Editing a minibinder against an HTH gntR-type domain-containing protein

The binder covers a mostly helical surface of its target, where leucines, a methionine and other nonpolar residues lie among arginines and glutamates. The target is an HTH gntR-type domain-containing protein from Bacteria candidate phyla, and the 71-residue minibinder meets it with two helices.

Target sequence: MQSGGPAEGQPSLEKGPAPAVGRDLFPALARHQTLEKSAYQDLRRAIVEGRFAPGERIVAASVAASAGIGRIPVMQALQRLEVDGFVRISPSKDVVVLGWAPGEIRERFMLMAALELLCLRESVGKITPELRARLRALQKEMLAARSQDDVGRAVQADGRFHHLLWEAAGLPQVMHILETLWDRGEYYRLIMHARRGGFATESLAEHDRIIDALDADNLGDAARAIEQHRLFGMKRLEETPQS

Starting binder: MESREEFMRLFRLLAEAAEEVAEKYVTNPEERRRFAKAVLEAMEALLRVFGVRPDDPEVRREMERFRRAFR

Folding the sequences together gives this model.
């Protein structure tokens, strides 16, 4: 076996600037996946992080040039992103990043709450002391990122916290729906926390109530804590000016 | 089928959880209709992932029951 993926480290093929696409967008392409799957993951992350903001156009040729791959896998990734609701592809092949419509936020958060309650009920007997310790470690990471004014890192740790809870249910199909809802909302959560002066301490306290209820084996309290966390997160987002 | 049975079980659990969330937090009929629509979209996504046909008679019956609960 040669010295690892030699072709993926050749930036000399990137001749012109790609103003709509920043450098170093494609870390997943180095992980031995299909080109379409890797492009999908990298584009999805870029949209989630706001490197392509809602309403912004994605130029497939620029993405392909920046990633050092052909246009076909990029278009396949974009078509998959359209199915997942991250972009719209016009008949003329113009690609635009989609956001949530102003009236969608509330119903999306409540749908997440319902799916999370389903997961919690299916996780009875599956939430181990080891899982709870991992949740507390992510809380510490969120606090550390907050103390460093690193809203992006804090929001990523927040997502991992919730993914661990969903994963305990053992329902990969439901988890996929939750992941899509979460990722579509992450841009708005990043903006909300940044405009409120950093990762909200209320979220940390809400997470502690969830963990405390799980420690007490009180699923009713855990359900209530999850519902309140979604509700309060929704209210914080609705209170945040978009412009 | 096992896949179909698993879908129907999860459908009913999701419907129950959605009704609980709506009872606590959905305050007007317009919001209830939008929320119910979002839940049905999630149920349709589950259908596709589980490979259950949308014209399955039991699926259609349960989706109509859910819609009636939110009228």
């Amino acid at each position: 076996m040669q010295s690892g993926g030699p072709a993926e480290g050749q930036p000399s093929l990137e001749k012109g600037p790609a103003p709509a696409v920043g450098r170093d967008l494609f870390p997943a392409l180095a992980r031995h996946q299909t080109l379409e799957k890797s492009a999908y993951q990298d584009l999805r992350r870029a949209i989630v992080e706001g490197r392509f903001a809602p309403g912004e156009r994605i130029v497939a040729a620029s993405v392909a040039a920046s990633a050092g791959i052909g246009r076909i896998p990029v278009m396949q990734a974009l078509q998959r992103l359209e199915v997942d609701g991250f972009v719209r592809i016009s008949p003329s092949k113009d690609v635009v990043v989609l956001g949530w419509a102003p009236g969608e936020i509330r119903e999306r958060f409540m749908l997440m709450a319902a799916l999370e309650l389903l997961c919690l009920r299916e996780s009875v007997g599956k939430i181990t002391p080891e899982l709870r310790a991992r949740l507390r470690a992510l809380q510490k990471e969120m606090l550390a990122a907050r103390s460093q004014d690193d809203v992006g890192r804090a929001v990523q740790a927040d997502g991992r916290f919730h993914h661990l809870l969903w994963e305990a249910a053992g329902l990969p199909q439901v988890m996929h729906i939750l992941e899509t809802l979460w990722d579509r909302g992450e841009y708005y959560r990043l903006i909300m926390h940044a405009r409120r002066g950093g990762f909200a301490t209320e979220s940390l306290a809400e997470h502690d109530r969830i963990i405390d209820a799980l420690d007490a084996d009180n699923l009713g309290d855990a359900a209530r804590a999850i519902e309140q966390h979604r509700l309060f997160g929704m209210k914080r987002l609705e209170e945040t000016p978009q412009s | 089928m096992e896949s179909r049975e698993e879908f129907m079980r999860l459908f009913r659990l999701l419907a129950e959880a959605a009704e609980e969330v709506a009872e606590k937090y959905v305050t007007n009929p317009e919001e209830r209709r939008r929320f119910a629509k979002a839940v049905l979209e999630a149920m349709e996504a589950l259908l596709r992932v589980f490979g259950v046909r949308p014209d399955d008679p039991e699926v259609r019956r349960e989706m109509e029951r859910f819609r009636r609960a939110f009228r």

All complexes here are computer models, so both structures and binding outcomes are predicted, not measured. Each mutant makes one edit to the best design so far.

Binder A38, in helix 2, only grazes target L111. True or false: A38->W weakens binding?

Prediction: True, and severely. The mutant has no reliable modelled position on the target. Tryptophan probably needs far more room than this site offers, and A38 stays.

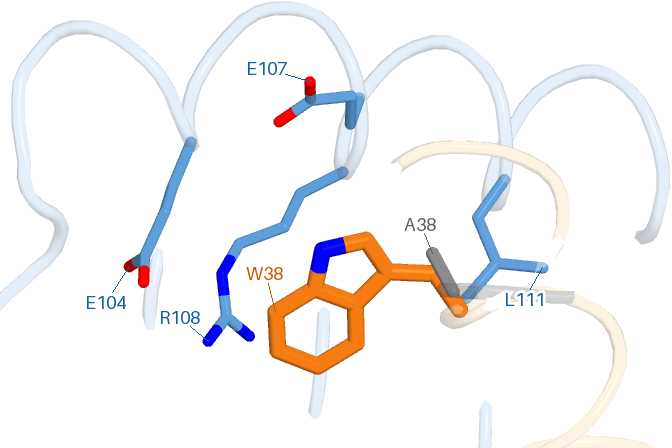
A38->W, with the old side chain in gray, the new one in orange, and target E104, E107, R108 and L111 in blue. Throughout, dashed lines are the polar contacts of just the one model drawn; the description keeps to bonds found in a majority of the models.

Binder A17, in helix 1, rests against target A114 and L117. What is your best estimate: does A17->I strengthen, weaken or preserve binding?

Prediction: Strengthens, by this estimate. Isoleucine keeps both contacts and reaches target L118 and R121, likely filling space that alanine leaves empty. Nearby contacts shift too, with binder L13 gaining target R121 and binder L14 losing target L118. The edit is carried forward.

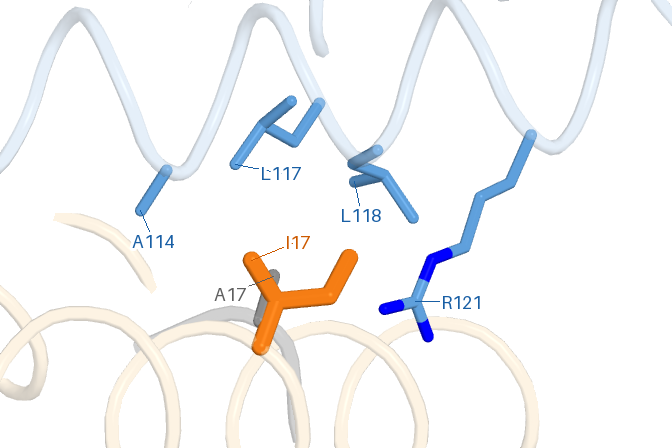
A17->I beside target A114, L117, L118 and R121.

Binder L13, in helix 1, now touches target L118 and R121. Plainly put, does L13->E help or harm binding?

Prediction: It helps. Glutamate stays against target L118, which binder L10 now also reaches, but it loses target R121 and sits near the like charge of target E122. These contacts do not readily explain the gain. E13 joins I17 in the best design so far.

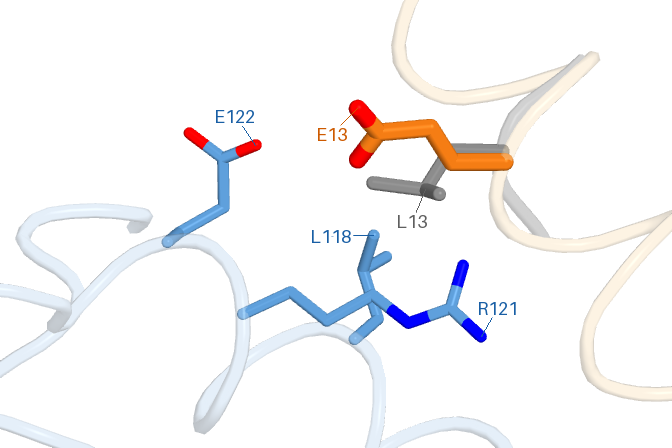
L13->E beside target L118, R121 and E122.

Binder F35, in helix 2, lies against target M110. Would F35->N be a step backward?

Prediction: Yes, modelled binding worsens sharply, and no convincing complex emerges. A small, polar amide is probably a poor substitute for an aromatic ring against methionine. F35 stays.

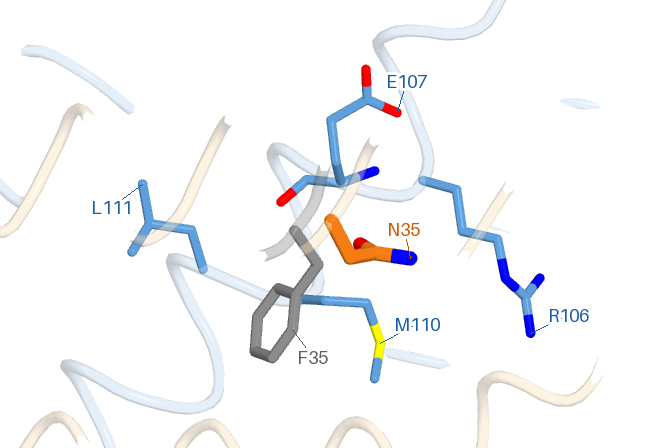
F35->N beside target R106, E107, M110 and L111.

Binder Y25, in helix 1, touches target M110, E227 and L231, with a hydrogen bond to E227 and a backbone hydrogen bond to target R106. Does Y25->H hurt binding?

Prediction: Yes, it hurts. Histidine keeps both hydrogen bonds and still meets M110 and L231, but loses the packing against E227. The smaller ring seems to cover this patch less well, so Y25 is retained.

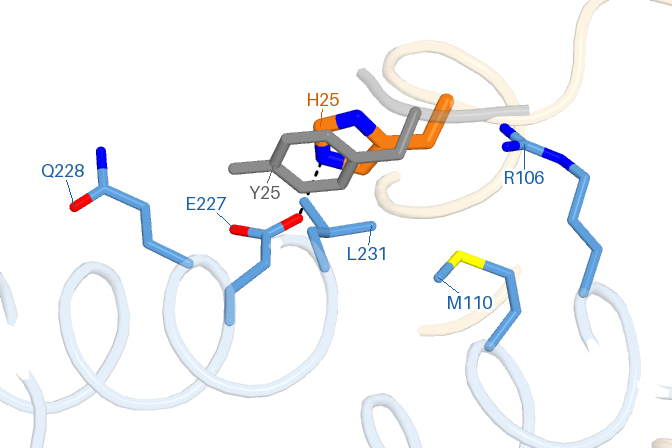
Y25->H beside target R106, M110, E227, Q228 and L231.

Binder I17, in helix 1, nestles among target A114, L117, L118 and R121. True or false: I17->S makes a weaker binder?

Prediction: True, it is expected to be far weaker, and its placement becomes uncertain. With isoleucine ahead of alanine and serine faring badly, this site appears to reward nonpolar bulk and disfavor a buried hydroxyl. I17 stays.

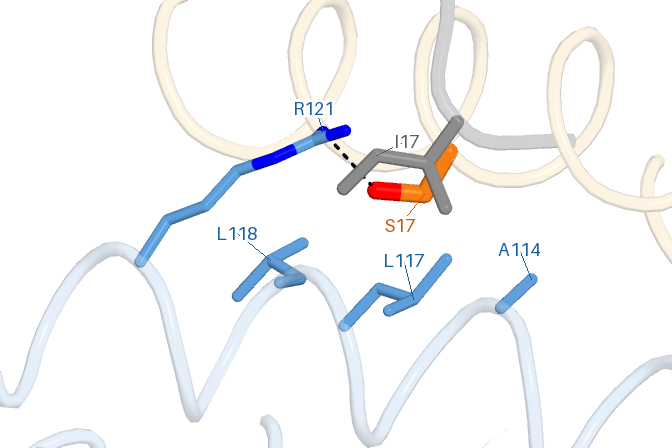
I17->S beside target A114, L117, L118 and R121.

Binder E20, in helix 1, forms a salt bridge with target R121. Would you estimate that E20->W strengthens, weakens or preserves binding?

Prediction: Weakens, by this estimate. Tryptophan leans on target E227, and the salt bridge disappears. The new contact apparently cannot repay the lost charge pair, and E20 is kept.

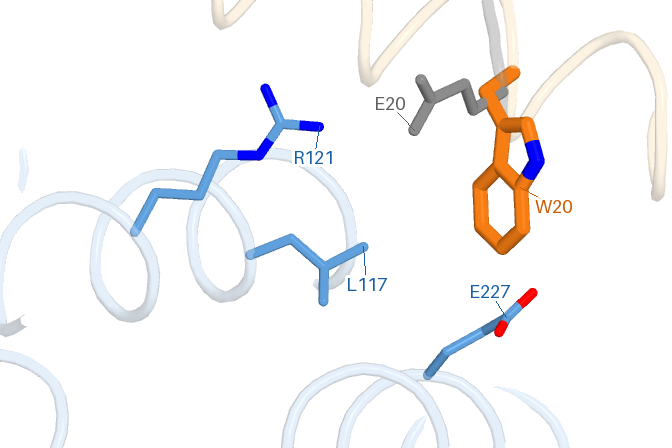
E20->W beside target L117, R121 and E227.

Back in helix 2, binder F35 contacts target M110. In plain terms, does F35->I help or harm binding?

Prediction: It harms it greatly, leaving no dependable bound arrangement. Since nonpolar isoleucine fails as asparagine does, the site probably needs the reach or flat shape of phenylalanine as well as its oily character. F35 remains.

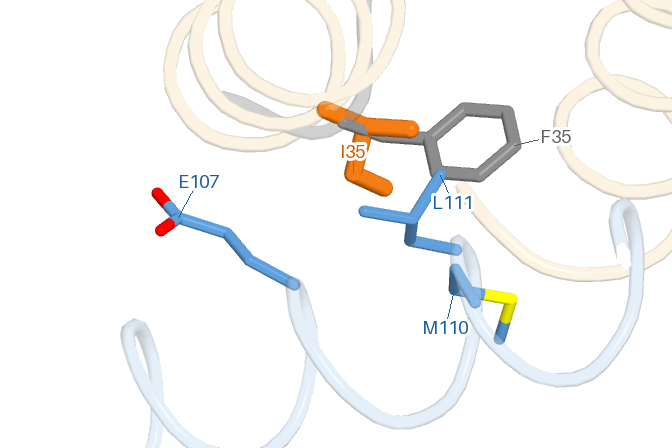
F35->I beside target E107, M110 and L111.

Binder L10, in helix 1, reaches target L118, E122 and the loop residue L171. Would L10->V set the binder back?

Prediction: Yes, computed binding worsens. Of those partners, valine keeps only L171, which suggests it is too short to span the patch. New contacts elsewhere, from binder V21 to target A114 and binder F35 to target E107, do not make up the difference. L10 stays.

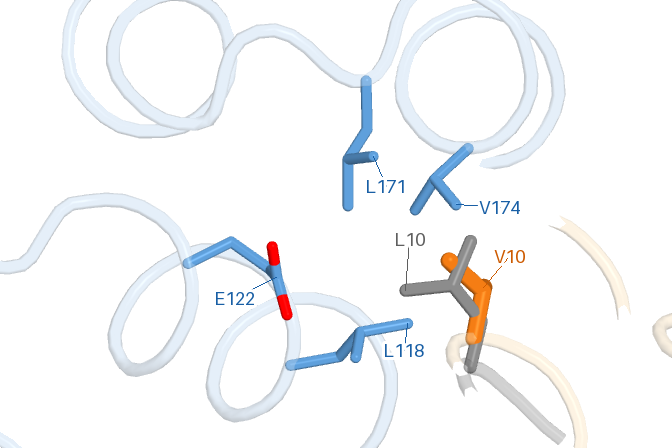
L10->V beside target L118, E122, L171 and V174.

Binder E31, in helix 2, makes a salt bridge to target R106. Does E31->D hurt binding?

Prediction: Yes, it does. Aspartate keeps the bridge and also presses against R106, so the contacts offer no clear cause. Its shorter side chain may pair at a less favorable angle. E31 is kept.

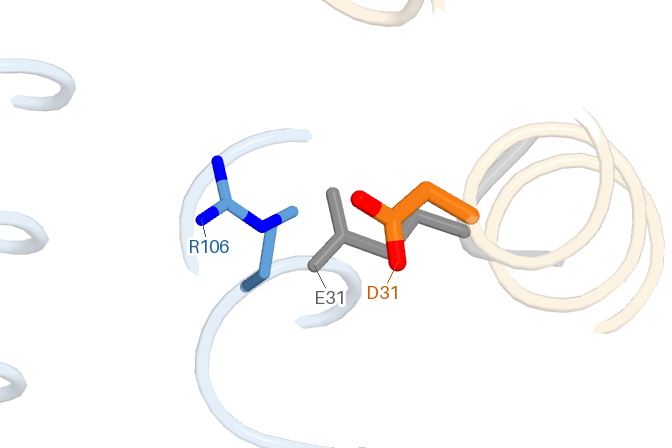
E31->D beside target R106.

Binder K24, in helix 1, pairs with target E227 in a salt bridge. True or false: K24->Q weakens binding?

Prediction: True, by a wide margin. Neutral glutamine cannot form the bridge and hardly reaches E227. The positive charge, perhaps along with the length of lysine, seems important here, and K24 stays.

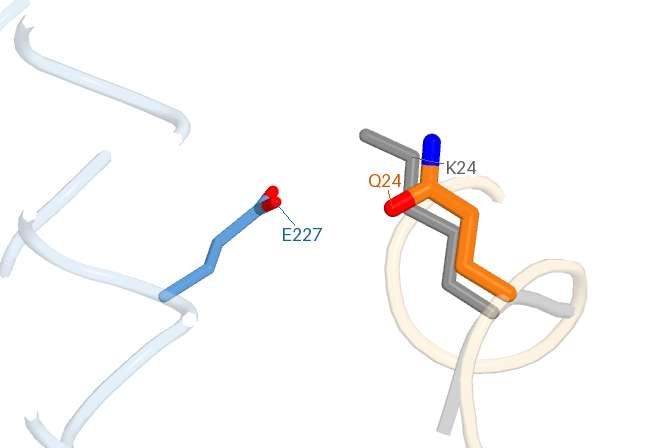
K24->Q beside target E227.

Binder V49, in helix 2, sits against target Q173. By your best estimate, does V49->R strengthen, weaken or preserve binding?

Prediction: Strengthens it greatly, by this estimate. Arginine keeps the Q173 contact and extends to target H176, packing against it and forming a hydrogen bond. The gain could come either from adding arginine or from removing valine, which this mutant alone cannot distinguish. R49 joins E13 and I17 in the best design so far.

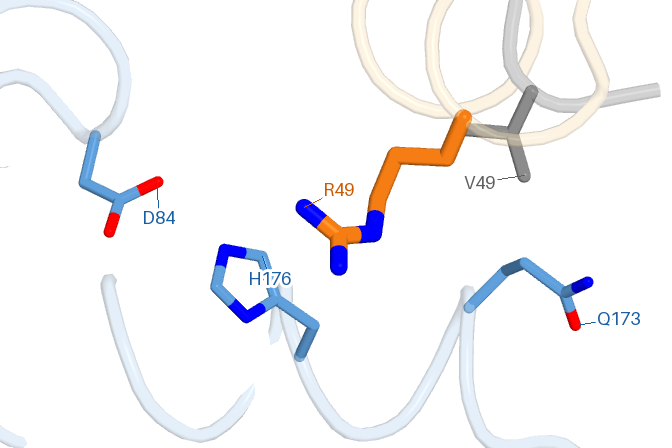
V49->R beside target D84, Q173 and H176.

Binder A45, in helix 2, touches target I177. Simply put, does A45->S help or harm binding?

Prediction: Neither, really. Serine holds the same contact, probably because it is nearly as small, and elsewhere binder Y25 gains a hydrogen bond to target Q228. With no clear benefit, the edit is left behind.

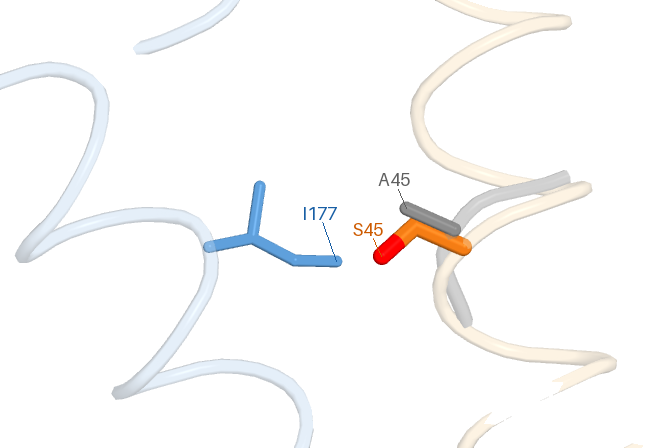
A45->S beside target I177.

Binder R49, in helix 2, lies along target Q173 and H176 and hydrogen-bonds to the latter. Would R49->K be a step backward?

Prediction: No, more like standing still. Lysine keeps Q173 but loses H176, which suggests that the hydrogen bond contributes little. R49 stays.

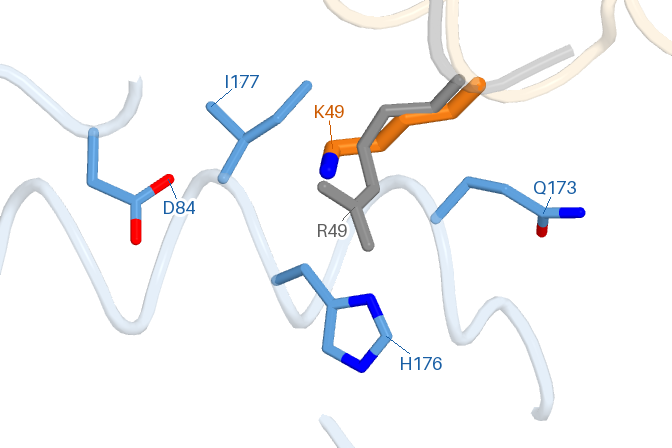
R49->K beside target D84, Q173, H176 and I177.

Binder R49 therefore still meets target Q173 and H176. Does R49->G, which removes the side chain, hurt binding?

Prediction: No, modelled binding is essentially unchanged, although glycine only brushes Q173. Arginine, lysine and glycine fare alike, so the earlier gain may owe more to losing valine than to adding charge or reach. The contacts do not show why valine would be unfavorable. R49 is retained.

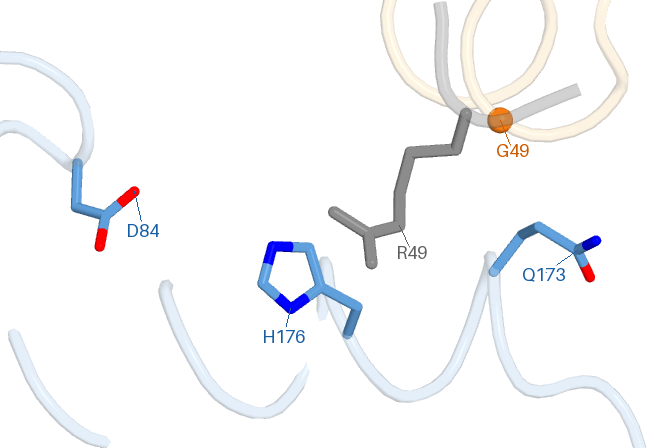
R49->G beside target D84, Q173 and H176.

The best design overall carries L13->E, A17->I and V49->R. It is predicted to bind far better than the starting design, and its interface is modelled with confidence.

Final binder: MESREEFMRLFRELAEIAEEVAEKYVTNPEERRRFAKAVLEAMEALLRRFGVRPDDPEVRREMERFRRAFR

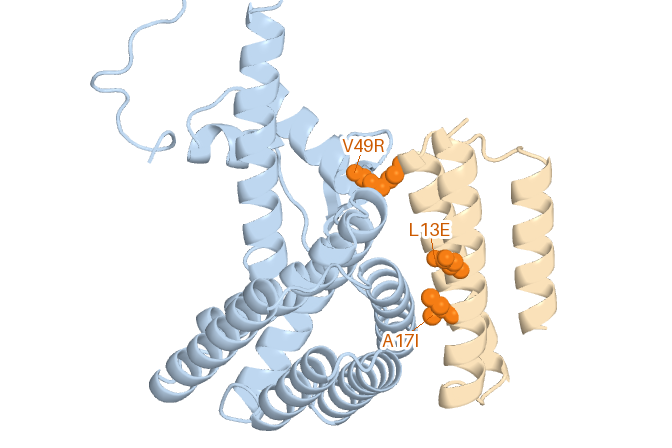
The whole final complex, with the target in pale blue, the binder in pale orange and the side chains changed from the start as orange spheres.

For this target, the predictions favor a closely fitted nonpolar center. On the binder, that means isoleucine at 17 against target A114, L117 and L118, phenylalanine at 35 against target M110 and L111, leucine at 10 spanning target L118 and L171, and tyrosine at 25 over target M110, E227 and L231. Around this center they favor charge pairs, especially binder K24 with target E227, along with binder E20 with target R121 and binder E31 with target R106, where glutamate outdoes aspartate.

Elsewhere on the binder, the predictions prefer glutamate to leucine at 13, accept alanine or serine at 45, and favor arginine, lysine or glycine over valine at 49. They argue against tryptophan at 38, smaller or more polar replacements at 10, 17, 25 and 35, and giving up the salt bridges at 20 and 24.